The binder, a nanobody (a single antibody domain), covers a mixed face of the copper-transporting ATPase, or one domain of it. Small nonpolar residues, mostly alanines, lie among acidic glutamates, with a basic arginine on a neighbouring helix and loops at the edge. Every structure here is a model, and each verdict comes from a computed ranking, not from a measured affinity.

Target sequence: MSERTLQVNGMTCEGCEASVSRILAAINGVEEVRASAPAGTVTVELSEDVPDEMLRAAVEGAGFSVAGD
Starting binder sequence: QVKLEESGGGLVQAGGSLRLSCAASERLSDYFFMAWFRQAPGAEREFVAVIIWRNGKTYYADSVKGRFTISRDNAKVTVYLQMNNLKREDTAVYFCAVFPIFEEYDTLYGSEYWGQGTQVTVSS

Predicted structure:
């Protein structure tokens, strides 16, 4: 298992944390998700090598943005 | 279920170009993304490119940046992969996939849907 943290802008509410978590957890290879709107971070635990691009696409497709590259 | 149909593969000489197409059988909401992956013989499937449907933003694997372009036809739920300056290491079966994002907009949420793949062979 590996861990990866994304800097995510646009999580302005409690429901946003739950939404981001459900979106990422649906991707094959993502086991657990921890989102923090106050910190602007989302941490994922991965059981396989999930491309960063897929994680970013899910977050951005939901209407949030990922800081940096 | 969403069915994906890839086309456009074939045999091409190194330095050549191909354009792959992938059409989805159903209209989805705008809350999905589509991607291309490839798998060479004896290797694991690897990411190639992704396009976010709602805004058209794209991301690429480093190995294909500057040579491959993913694009879409918004009206048809069809994604394309333009592959230029092809190399022998690009030889693989190319798969397209669709990833619905929100359950409240798509009954297909929570599943990944994959095509059967199209063979691309680059000769030297």
């Amino acid at each position: 298992m590996s861990e990866r943290t994304l800097q995510v802008n646009g999580m302005t509410c409690e429901g946003c944390e739950a939404s981001v978590s459900r979106i990422l957890a649906a991707i094959n290879g993502v086991e657990e998700v921890r989102a923090s709107a106050p910190a602007g971070t989302v941490t994922v635990e991965l059981s396989e090598d999930v491309p960063d691009e897929m994680l970013r696409a899910a977050v951005e497709g939901a209407g949030f943005s990922v800081a940096g590259d | 279920q969403v069915k994906l149909e890839e086309s456009g593969g074939g045999l091409v000489q190194a330095g050549g170009s191909l354009r792959l197409s992938c059409a989805a059988s159903e209209r989805l909401s705008d809350y999905f993304f589509m991607a291309w992956f490839r798998q060479a013989p004896g290797a694991e499937r690897e990411f190639v490119a992704v396009i976010i449907w709602r805004n058209g933003k794209t991301y690429y694997a480093d190995s294909v940046k500057g040579r491959f372009t993913i694009s879409r036809d918004n009206a048809k739920v069809t994604v394309y992969l333009q592959m230029n300056n092809l190399k022998r290491e690009d030889t693989a079966v190319y798969f397209c996939a669709v990833f619905p994002i929100f359950e409240e907009y798509d009954t297909l949420y929570g599943s990944e849907y994959w095509g059967q793949g199209t063979q691309v062979t680059v000769s030297s």

Residues are numbered sequentially along each chain, not by an antibody scheme. In the starting model, the binder's Phe33, Val50 and Ile52 meet the target's Ala57, and its Lys57 pairs with the target's Glu60. Its third loop (CDR3) reaches the target's Ile23 and Asn28. The starting design is the first incumbent.

### Variant 1: F33I/N55T/S111E/E112L

Problem: Phe33, in the binder's first loop (CDR1), packs against the target's Met54, Ala57 and Ala58. Glu112, in CDR3, hydrogen-bonds to Asn28 of the target. Asn55 and Ser111 make no steady contact. What happens when all four change?

Solution: Predicted binding is improved, and this variant becomes the incumbent. Ile33 keeps only Ala57, and Leu112 makes no steady contact. Elsewhere, the binder's Arg54 gains a hydrogen bond to the backbone of the target's Glu60. That bond may help offset the lost ones, but the four replacements cannot be credited separately.

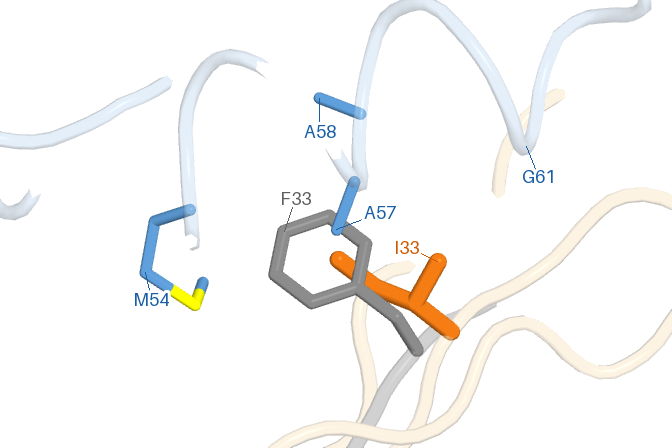
F33I with the target's Met54, Ala57, Ala58 and Gly61; the old side chain is gray, the new one orange and the target's residues blue. Dashes in these pictures mark polar contacts in a single prediction; the discussion ignores those that don't recur across predictions.

### Variant 2: I52F/Y59P/F99W/G110P

Problem: In the second loop (CDR2), Ile52 packs on the target's Ala57 and Glu60, while Tyr59 packs on Glu53, Arg56 and Ala57 and hydrogen-bonds to Glu60. In CDR3, Phe99 covers Ile23, Ala26, Ile27 and Ala58, and Gly110 grazes Ala26. Can two larger aromatics and two prolines take over?

Solution: Computed binding goes down by a wide margin, so the incumbent stays. The model does not place the variant reliably, leaving no new contacts to read. Proline cannot supply tyrosine's side-chain hydrogen bond, which may contribute, though the four changes are not separated.

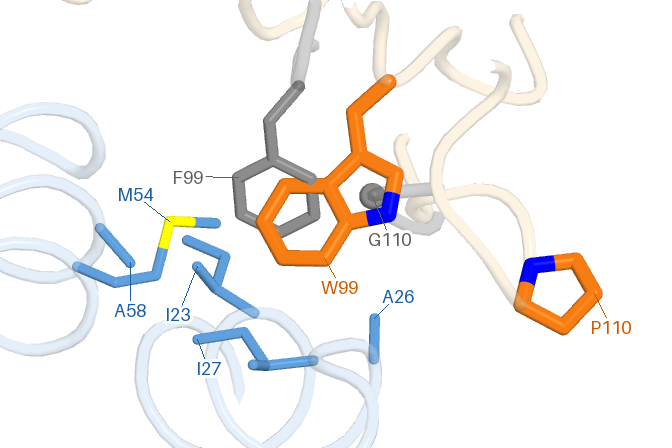
F99W and G110P with the target's Ile23, Ala26, Ile27, Met54 and Ala58.

### Variant 3: Y31L/Y59F/F99N/G110I

Problem: Tyr31 in CDR1 packs on the target's Ala62. Tyr59, Phe99 and Gly110 have the contacts just described. Here Tyr59 loses only its hydroxyl, while Phe99 gives way to a polar asparagine. Does the interface hold?

Solution: This is a much poorer predicted binder than the incumbent, which remains in place. Again the modelled pose is too uncertain to yield contacts. Polar asparagine probably suits the nonpolar surroundings of position 99 badly, but its share of the loss is unknown.

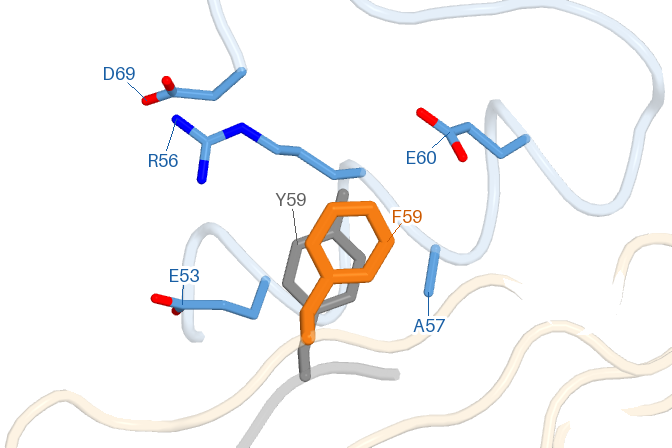
Y59F with the target's Glu53, Arg56, Ala57, Glu60 and Asp69.

### Variant 4: I33H/F99M/I101V/T107E

Problem: Ile33 packs on the target's Ala57, and Phe99 on its Ile23, Ala26, Ile27 and Ala58. Ile101 in CDR3 packs on Ile23, Gly61 and Ala62, and Thr107 grazes Arg22. Can histidine, methionine, valine and glutamate replace them together?

Solution: The variant is predicted to destabilize the complex strongly, and the incumbent is kept. No dependable placement emerges. Histidine is more polar than isoleucine and may fit poorly beside Ala57, but the combination hides which replacement matters.

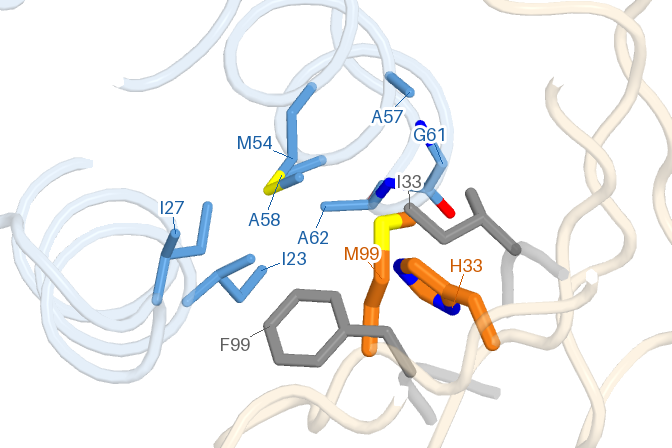
I33H and F99M with the target's Ile23, Ile27, Met54, Ala57, Ala58, Gly61 and Ala62.

### Variant 5: I33T/R54K/F102L/G110Y

Problem: Ile33 rests on the target's Ala57, Arg54 hydrogen-bonds to the backbone of Glu60, Phe102 packs on Ser19, and Gly110 grazes Ala26. R54K keeps the positive charge, while G110Y adds a large ring. How does the set fare?

Solution: It is expected to be a weaker binder than the incumbent, which stands. The contacts of the variant cannot be read with confidence. Threonine offers less nonpolar surface than isoleucine, a possible cost at position 33, but four simultaneous changes leave the cause open.

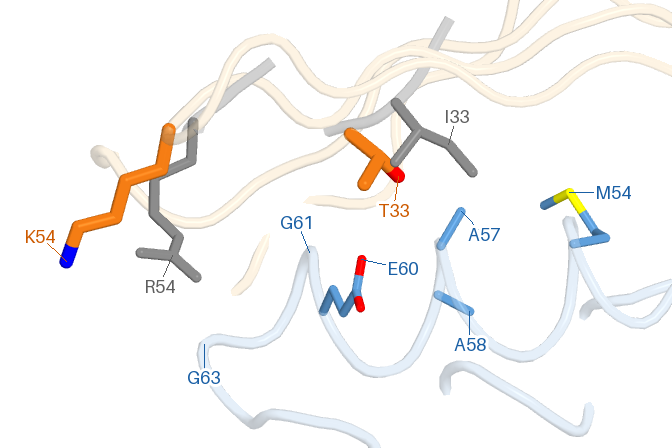
I33T and R54K with the target's Met54, Ala57, Ala58, Glu60, Gly61 and Gly63.

### Variant 6: I52H

Problem: Ile52 sits in CDR2 against the target's Ala57 and Glu60. Histidine is the only replacement this time. Is a polar ring acceptable here?

Solution: No: computed binding falls steeply, and the incumbent is unchanged. The model cannot settle on a trustworthy pose. With a single replacement, the loss belongs to position 52, probably because histidine is too polar for the contact with Ala57.

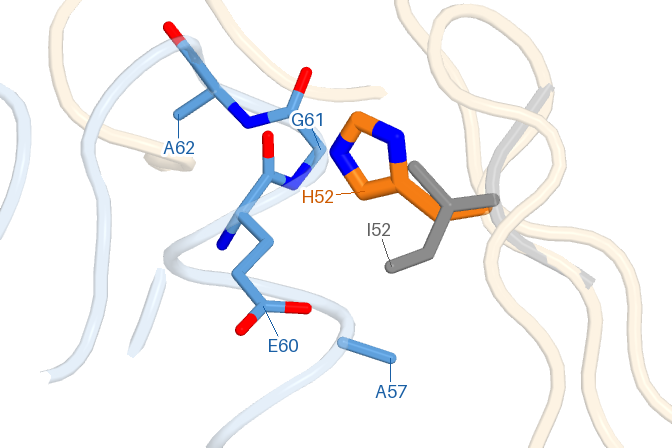
I52H, laid onto the earlier design's pose, with the target's Ala57, Glu60, Gly61 and Ala62.

### Variant 7: I52P

Problem: The same isoleucine, still touching the target's Ala57 and Glu60, now becomes proline, which is nonpolar but smaller. Is being nonpolar enough?

Solution: Predicted binding is reduced, and the incumbent keeps its place. Pro52 still packs on Ala57 but loses Glu60. The binder's Phe37, Phe47 and Val50 also lose contact with the target's Met54. Thr107 gains a hydrogen bond to Arg22, and Leu108 packs on Ser19 and hydrogen-bonds to it through its backbone. These gains do not seem to compensate, perhaps because proline fills less space.

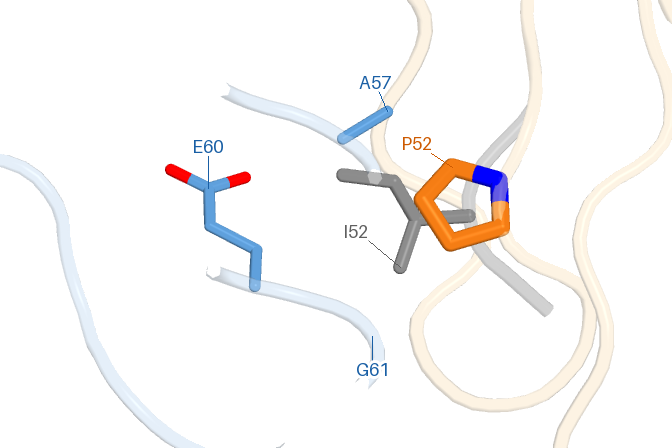
I52P with the target's Ala57, Glu60 and Gly61.

### Variant 8: Y59E

Problem: Tyr59 packs on the target's Glu53, Arg56 and Ala57 and hydrogen-bonds to Glu60. Glutamate could meet Arg56, but it also comes near two acidic residues. Which influence prevails?

Solution: The variant is a poorer predicted binder, so the incumbent remains. Its new contacts are not modelled confidently. Repulsion between Glu59 and the target's Glu53 and Glu60 is a likely reason, along with the loss of the aromatic ring.

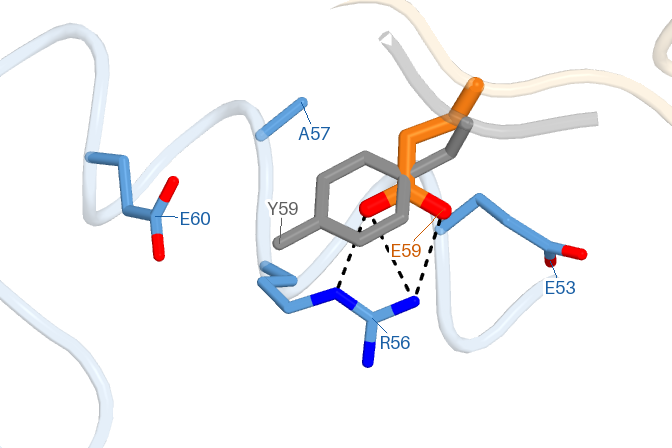
Y59E with the target's Glu53, Arg56, Ala57 and Glu60.

### Variant 9: R54W

Problem: Arg54 in CDR2 hydrogen-bonds to the backbone of the target's Glu60. Tryptophan offers a broad aromatic surface but no positive charge. Is that a fair exchange?

Solution: The replacement is predicted to destabilize the complex by a large amount, and the incumbent holds. No reliable pose shows where Trp54 goes. The loss of a charged, hydrogen-bonding side chain near an acidic residue probably matters.

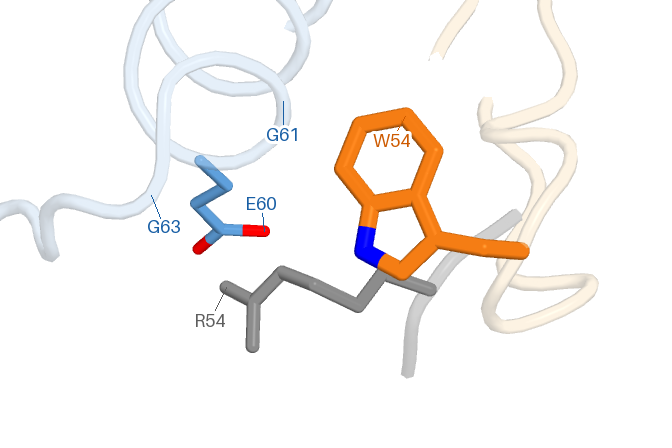
R54W with the target's Glu60, Gly61 and Gly63.

### Variant 10: G110L

Problem: Gly110 in CDR3 has no side chain and only grazes the target's Ala26. Would leucine put this spot to better use?

Solution: It is expected to be a weaker binder, and the incumbent is retained. Leu110 manages only slight contact with Arg22 and Ala26. The extra bulk thus buys little, and it may disturb a place that suits glycine's small size.

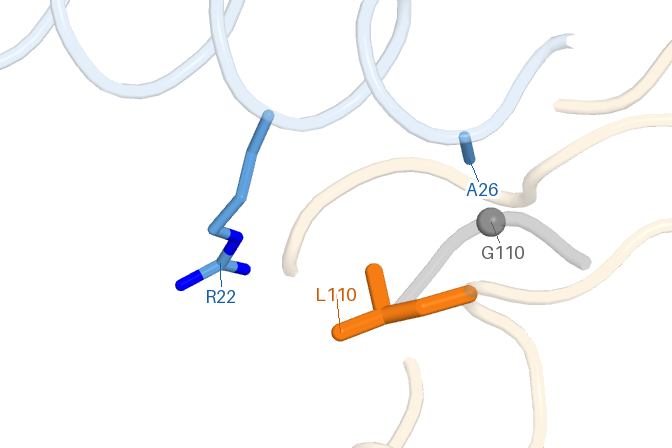
G110L with the target's Arg22 and Ala26.

### Variant 11: F99L

Problem: Phe99 in CDR3 packs on the target's Ile23, Ala26, Ile27 and Ala58. Leucine is also nonpolar, but smaller and not aromatic. What does the change do on its own?

Solution: Computed binding goes up, and F99L joins the incumbent. Leu99 reaches the same four residues, though more lightly. Looser contact does not explain a gain; perhaps the smaller nonpolar side chain simply crowds this patch less.

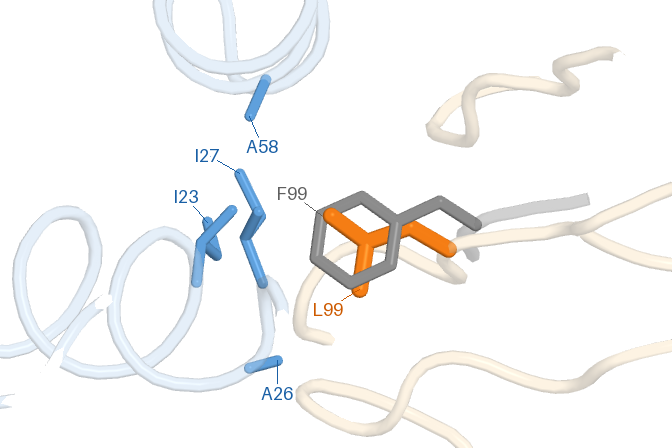
F99L with the target's Ile23, Ala26, Ile27 and Ala58.

### Variant 12: I52W

Problem: Ile52 still packs on the target's Ala57 and Glu60. Tryptophan is much larger and can also form a hydrogen bond. Does the added reach help?

Solution: Against the incumbent, predicted binding is reduced, so the isoleucine stays. Trp52 keeps both neighbours and adds a hydrogen bond to the backbone of Ala57, but the pose shifts. Phe47 loses the target's Pro51 and Met54, and Val50 loses Met54. Meanwhile, Tyr31 gains Gly61 and a hydrogen bond to the backbone of Ala58, and Ile33 gains Met54. Tryptophan's size probably forces the shift.

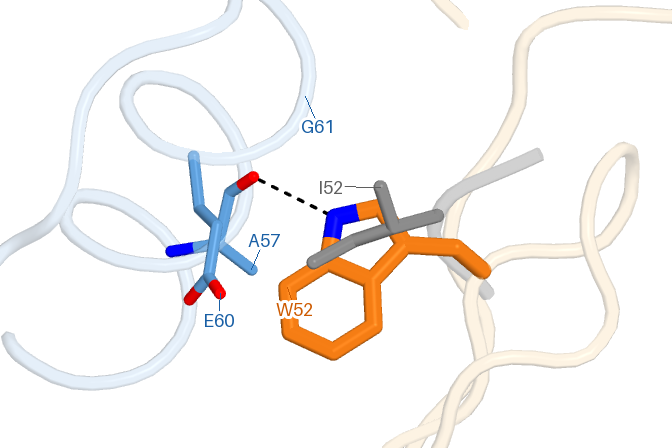
I52W with the target's Ala57, Glu60 and Gly61.

### Variant 13: A35I/I52H/Y109Q/L112R

Problem: Ala35 grazes the target's Met54, Ile52 packs on Ala57 and Glu60, Tyr109 packs on and hydrogen-bonds to Arg22, and Leu112 grazes Ala26. How does the complex respond when all four are replaced?

Solution: It is a far poorer predicted binder, and the incumbent stands. The pose is too uncertain to show new contacts. I52H alone is costly in an earlier background, so it may account for part of this loss; the other three cannot be judged.

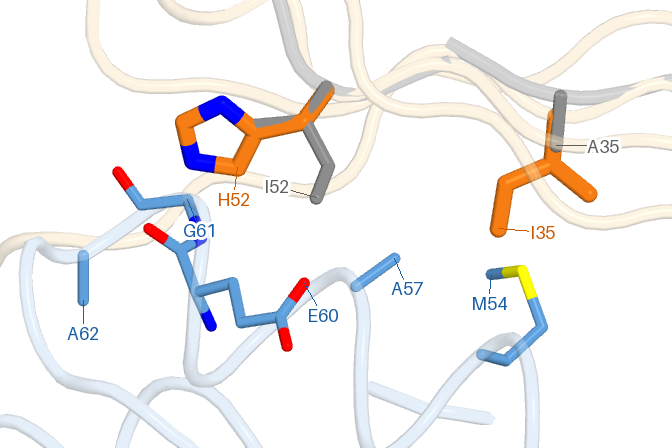
I52H and A35I, laid onto the earlier design's pose, with the target's Met54, Ala57, Glu60, Gly61 and Ala62.

### Variant 14: Y31P

Problem: Tyr31 in CDR1 packs on the target's Ala62. Proline is smaller and has no hydroxyl. Can the interface spare the tyrosine?

Solution: The replacement is predicted to stabilize the complex, and it becomes part of the incumbent. Pro31 itself only grazes Gly61. Elsewhere, Phe37 gains the target's Pro51, while Glu104 forms a salt bridge and Thr107 a hydrogen bond with Arg22. These contacts, including the pairing of opposite charges, may outweigh the lost packing.

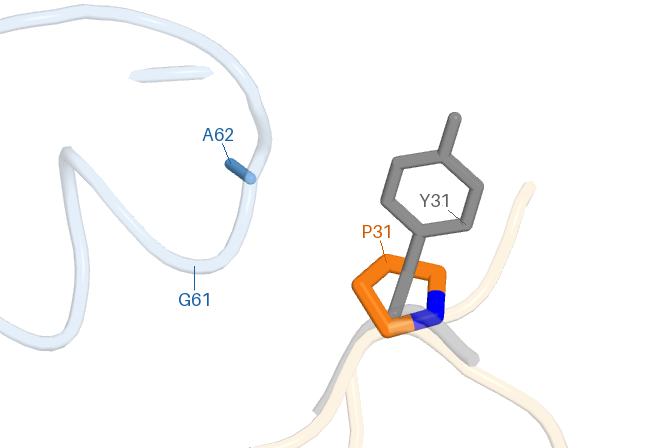
Y31P with the target's Gly61 and Ala62.

### Variant 15: L108M

Problem: Leu108 in CDR3 packs on the target's Ser19 and Ile23, and its backbone hydrogen-bonds to Ser19. Does methionine, also nonpolar but more flexible, change anything?

Solution: Predicted binding is essentially unchanged, so the incumbent is kept. Met108 preserves every contact, including the backbone bond, and adds Phe64. The similar nonpolar character of the two side chains probably explains the tie.

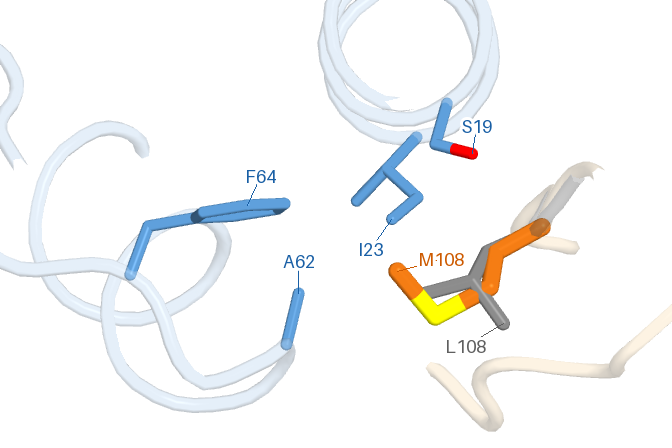
L108M with the target's Ser19, Ile23, Ala62 and Phe64.

### Variant 16: V50R

Problem: Val50 in CDR2 packs on the target's Glu53, Met54 and Ala57. With two glutamates nearby, arginine might find partners. Do they repay the loss of a small nonpolar side chain?

Solution: They do not, as computed binding drops sharply and the incumbent remains. Arg50 does form salt bridges with Glu53 and Glu60 and still packs on Ala57, but the pose shifts. Phe47 loses Pro51 and Met54, and Tyr59 loses Glu53. Phe32 gains Ala58 and Gly61, and Ile33 gains Met54. Arginine is probably too large for this position.

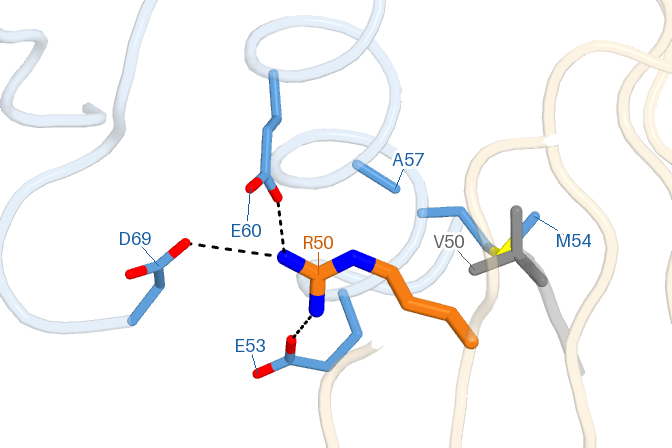
V50R with the target's Glu53, Met54, Ala57, Glu60 and Asp69.

### Variant 17: T107V

Problem: Thr107 in CDR3 packs on the target's Gly15 and hydrogen-bonds to Arg22. Valine is close in size but cannot make that side-chain bond. How much does the bond matter?

Solution: Little, by this prediction: the variant and the incumbent come out about level, and the incumbent stays. Val107 packs on Ala18, Ser19 and Arg22 instead. Added nonpolar contact may balance the lost hydrogen bond.

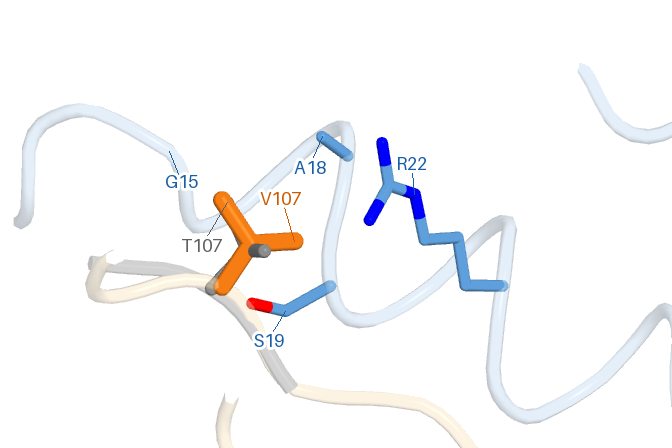
T107V with the target's Gly15, Ala18, Ser19 and Arg22.

### Variant 18: P31T/L108H/Y109R/L112F

Problem: Pro31 grazes the target's Gly61. Leu108 packs on Ser19 and Ile23 and bonds to Ser19 through its backbone, Tyr109 packs on Arg22, and Leu112 grazes Ala26, Ile27 and Asn28. What follows from changing all four?

Solution: The variant is expected to be a much weaker binder, leaving the incumbent in place. Thr31 still grazes Gly61, and Phe112 packs on Ile27 and Met54, but His108 and Arg109 make no steady contact. Ile33, Phe37 and Val50 also lose Ala58, Pro51 and Glu53, respectively. Repulsion between Arg109 and the target's Arg22 is one plausible factor among several.

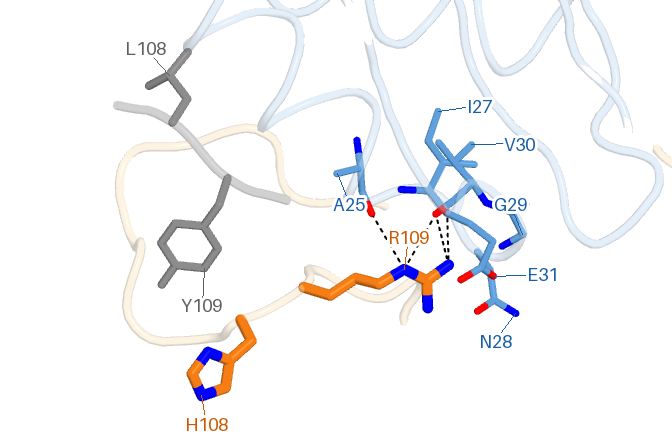
L108H and Y109R, with the old binder laid onto the new pose, near the target's Ala25, Ile27, Asn28, Gly29, Val30 and Glu31.

### Variant 19: Y105G/D106G/T107E/L112Q

Problem: Tyr105 makes no steady contact, and Asp106 grazes the target's Glu14, Gly15 and Ser19. Thr107 packs on Gly15 and bonds to Arg22, while Leu112 grazes Ala26, Ile27 and Asn28. Do two glycines, a glutamate and a glutamine improve on this?

Solution: Predicted binding is reduced, and the incumbent is retained. Glu107 packs on Ala18 and forms a salt bridge with Arg22, and Gln112 hydrogen-bonds to the backbone of Asn28. Gly105 and Gly106 make no steady contact. The gained polar contacts do not explain the decline, and the combination conceals its source.

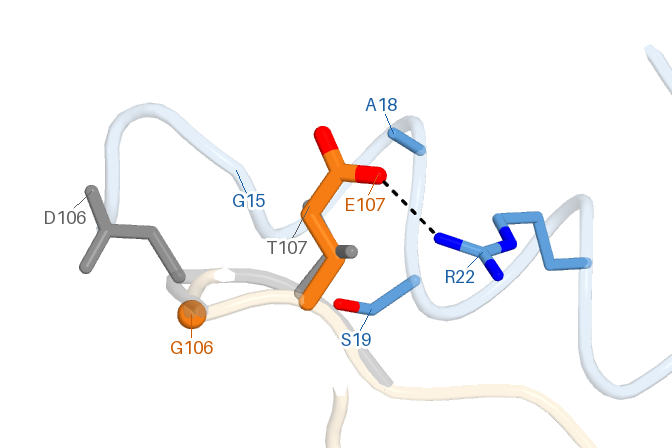
T107E and D106G with the target's Gly15, Ala18, Ser19 and Arg22.

### The final design

The overall best is the incumbent established by Y31P. It combines F33I/N55T/S111E/E112L with F99L and Y31P, and is predicted to bind far better than the starting design.

Final binder sequence: QVKLEESGGGLVQAGGSLRLSCAASERLSDPFIMAWFRQAPGAEREFVAVIIWRTGKTYYADSVKGRFTISRDNAKVTVYLQMNNLKREDTAVYFCAVLPIFEEYDTLYGELYWGQGTQVTVSS

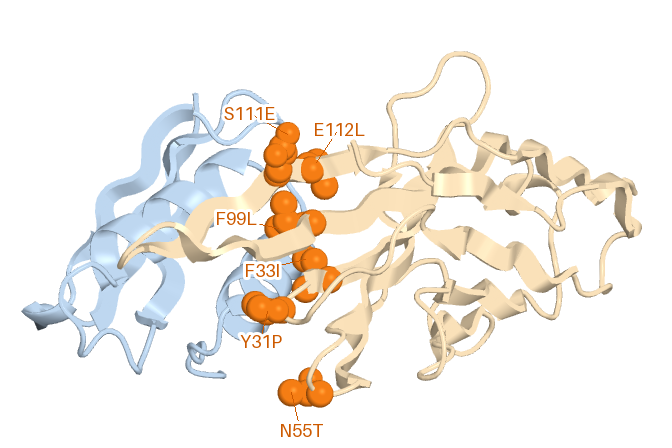
The whole final complex, with the target pale blue, the binder pale orange and the side chains that differ from the start shown as orange spheres.

### What this target wants from a binder

The predictions favor a compact nonpolar centre against the target's Ala57 and Met54. Ile52 is the clearest case: histidine, proline and tryptophan each lower computed binding alone. Val50 should stay small and nonpolar, since arginine fails there despite two new salt bridges. Isoleucine at 33 and leucine at 112 arrive in a favorable set, so their own value is unproven.

Around Glu53 and Glu60, the predictions favor Arg54 and Tyr59. Avoid tryptophan at 54 and glutamate at 59. Lys57 pairs with Glu60 in the final model, but no variant tests it.

In CDR3, leucine is preferred to phenylalanine at 99, and glycine to leucine at 110. Position 108 accepts leucine or methionine, and position 107 threonine or valine. Near the target's Arg22, Glu104 offers a fitting opposite charge and Tyr109 packs well; arginine at 109 looks risky, though it is seen only in a combination. In CDR1, proline at 31 is favored over tyrosine.

The broader lesson is to protect the packing first: a new salt bridge or hydrogen bond is no assurance of better predicted binding if the rest of the interface has to move.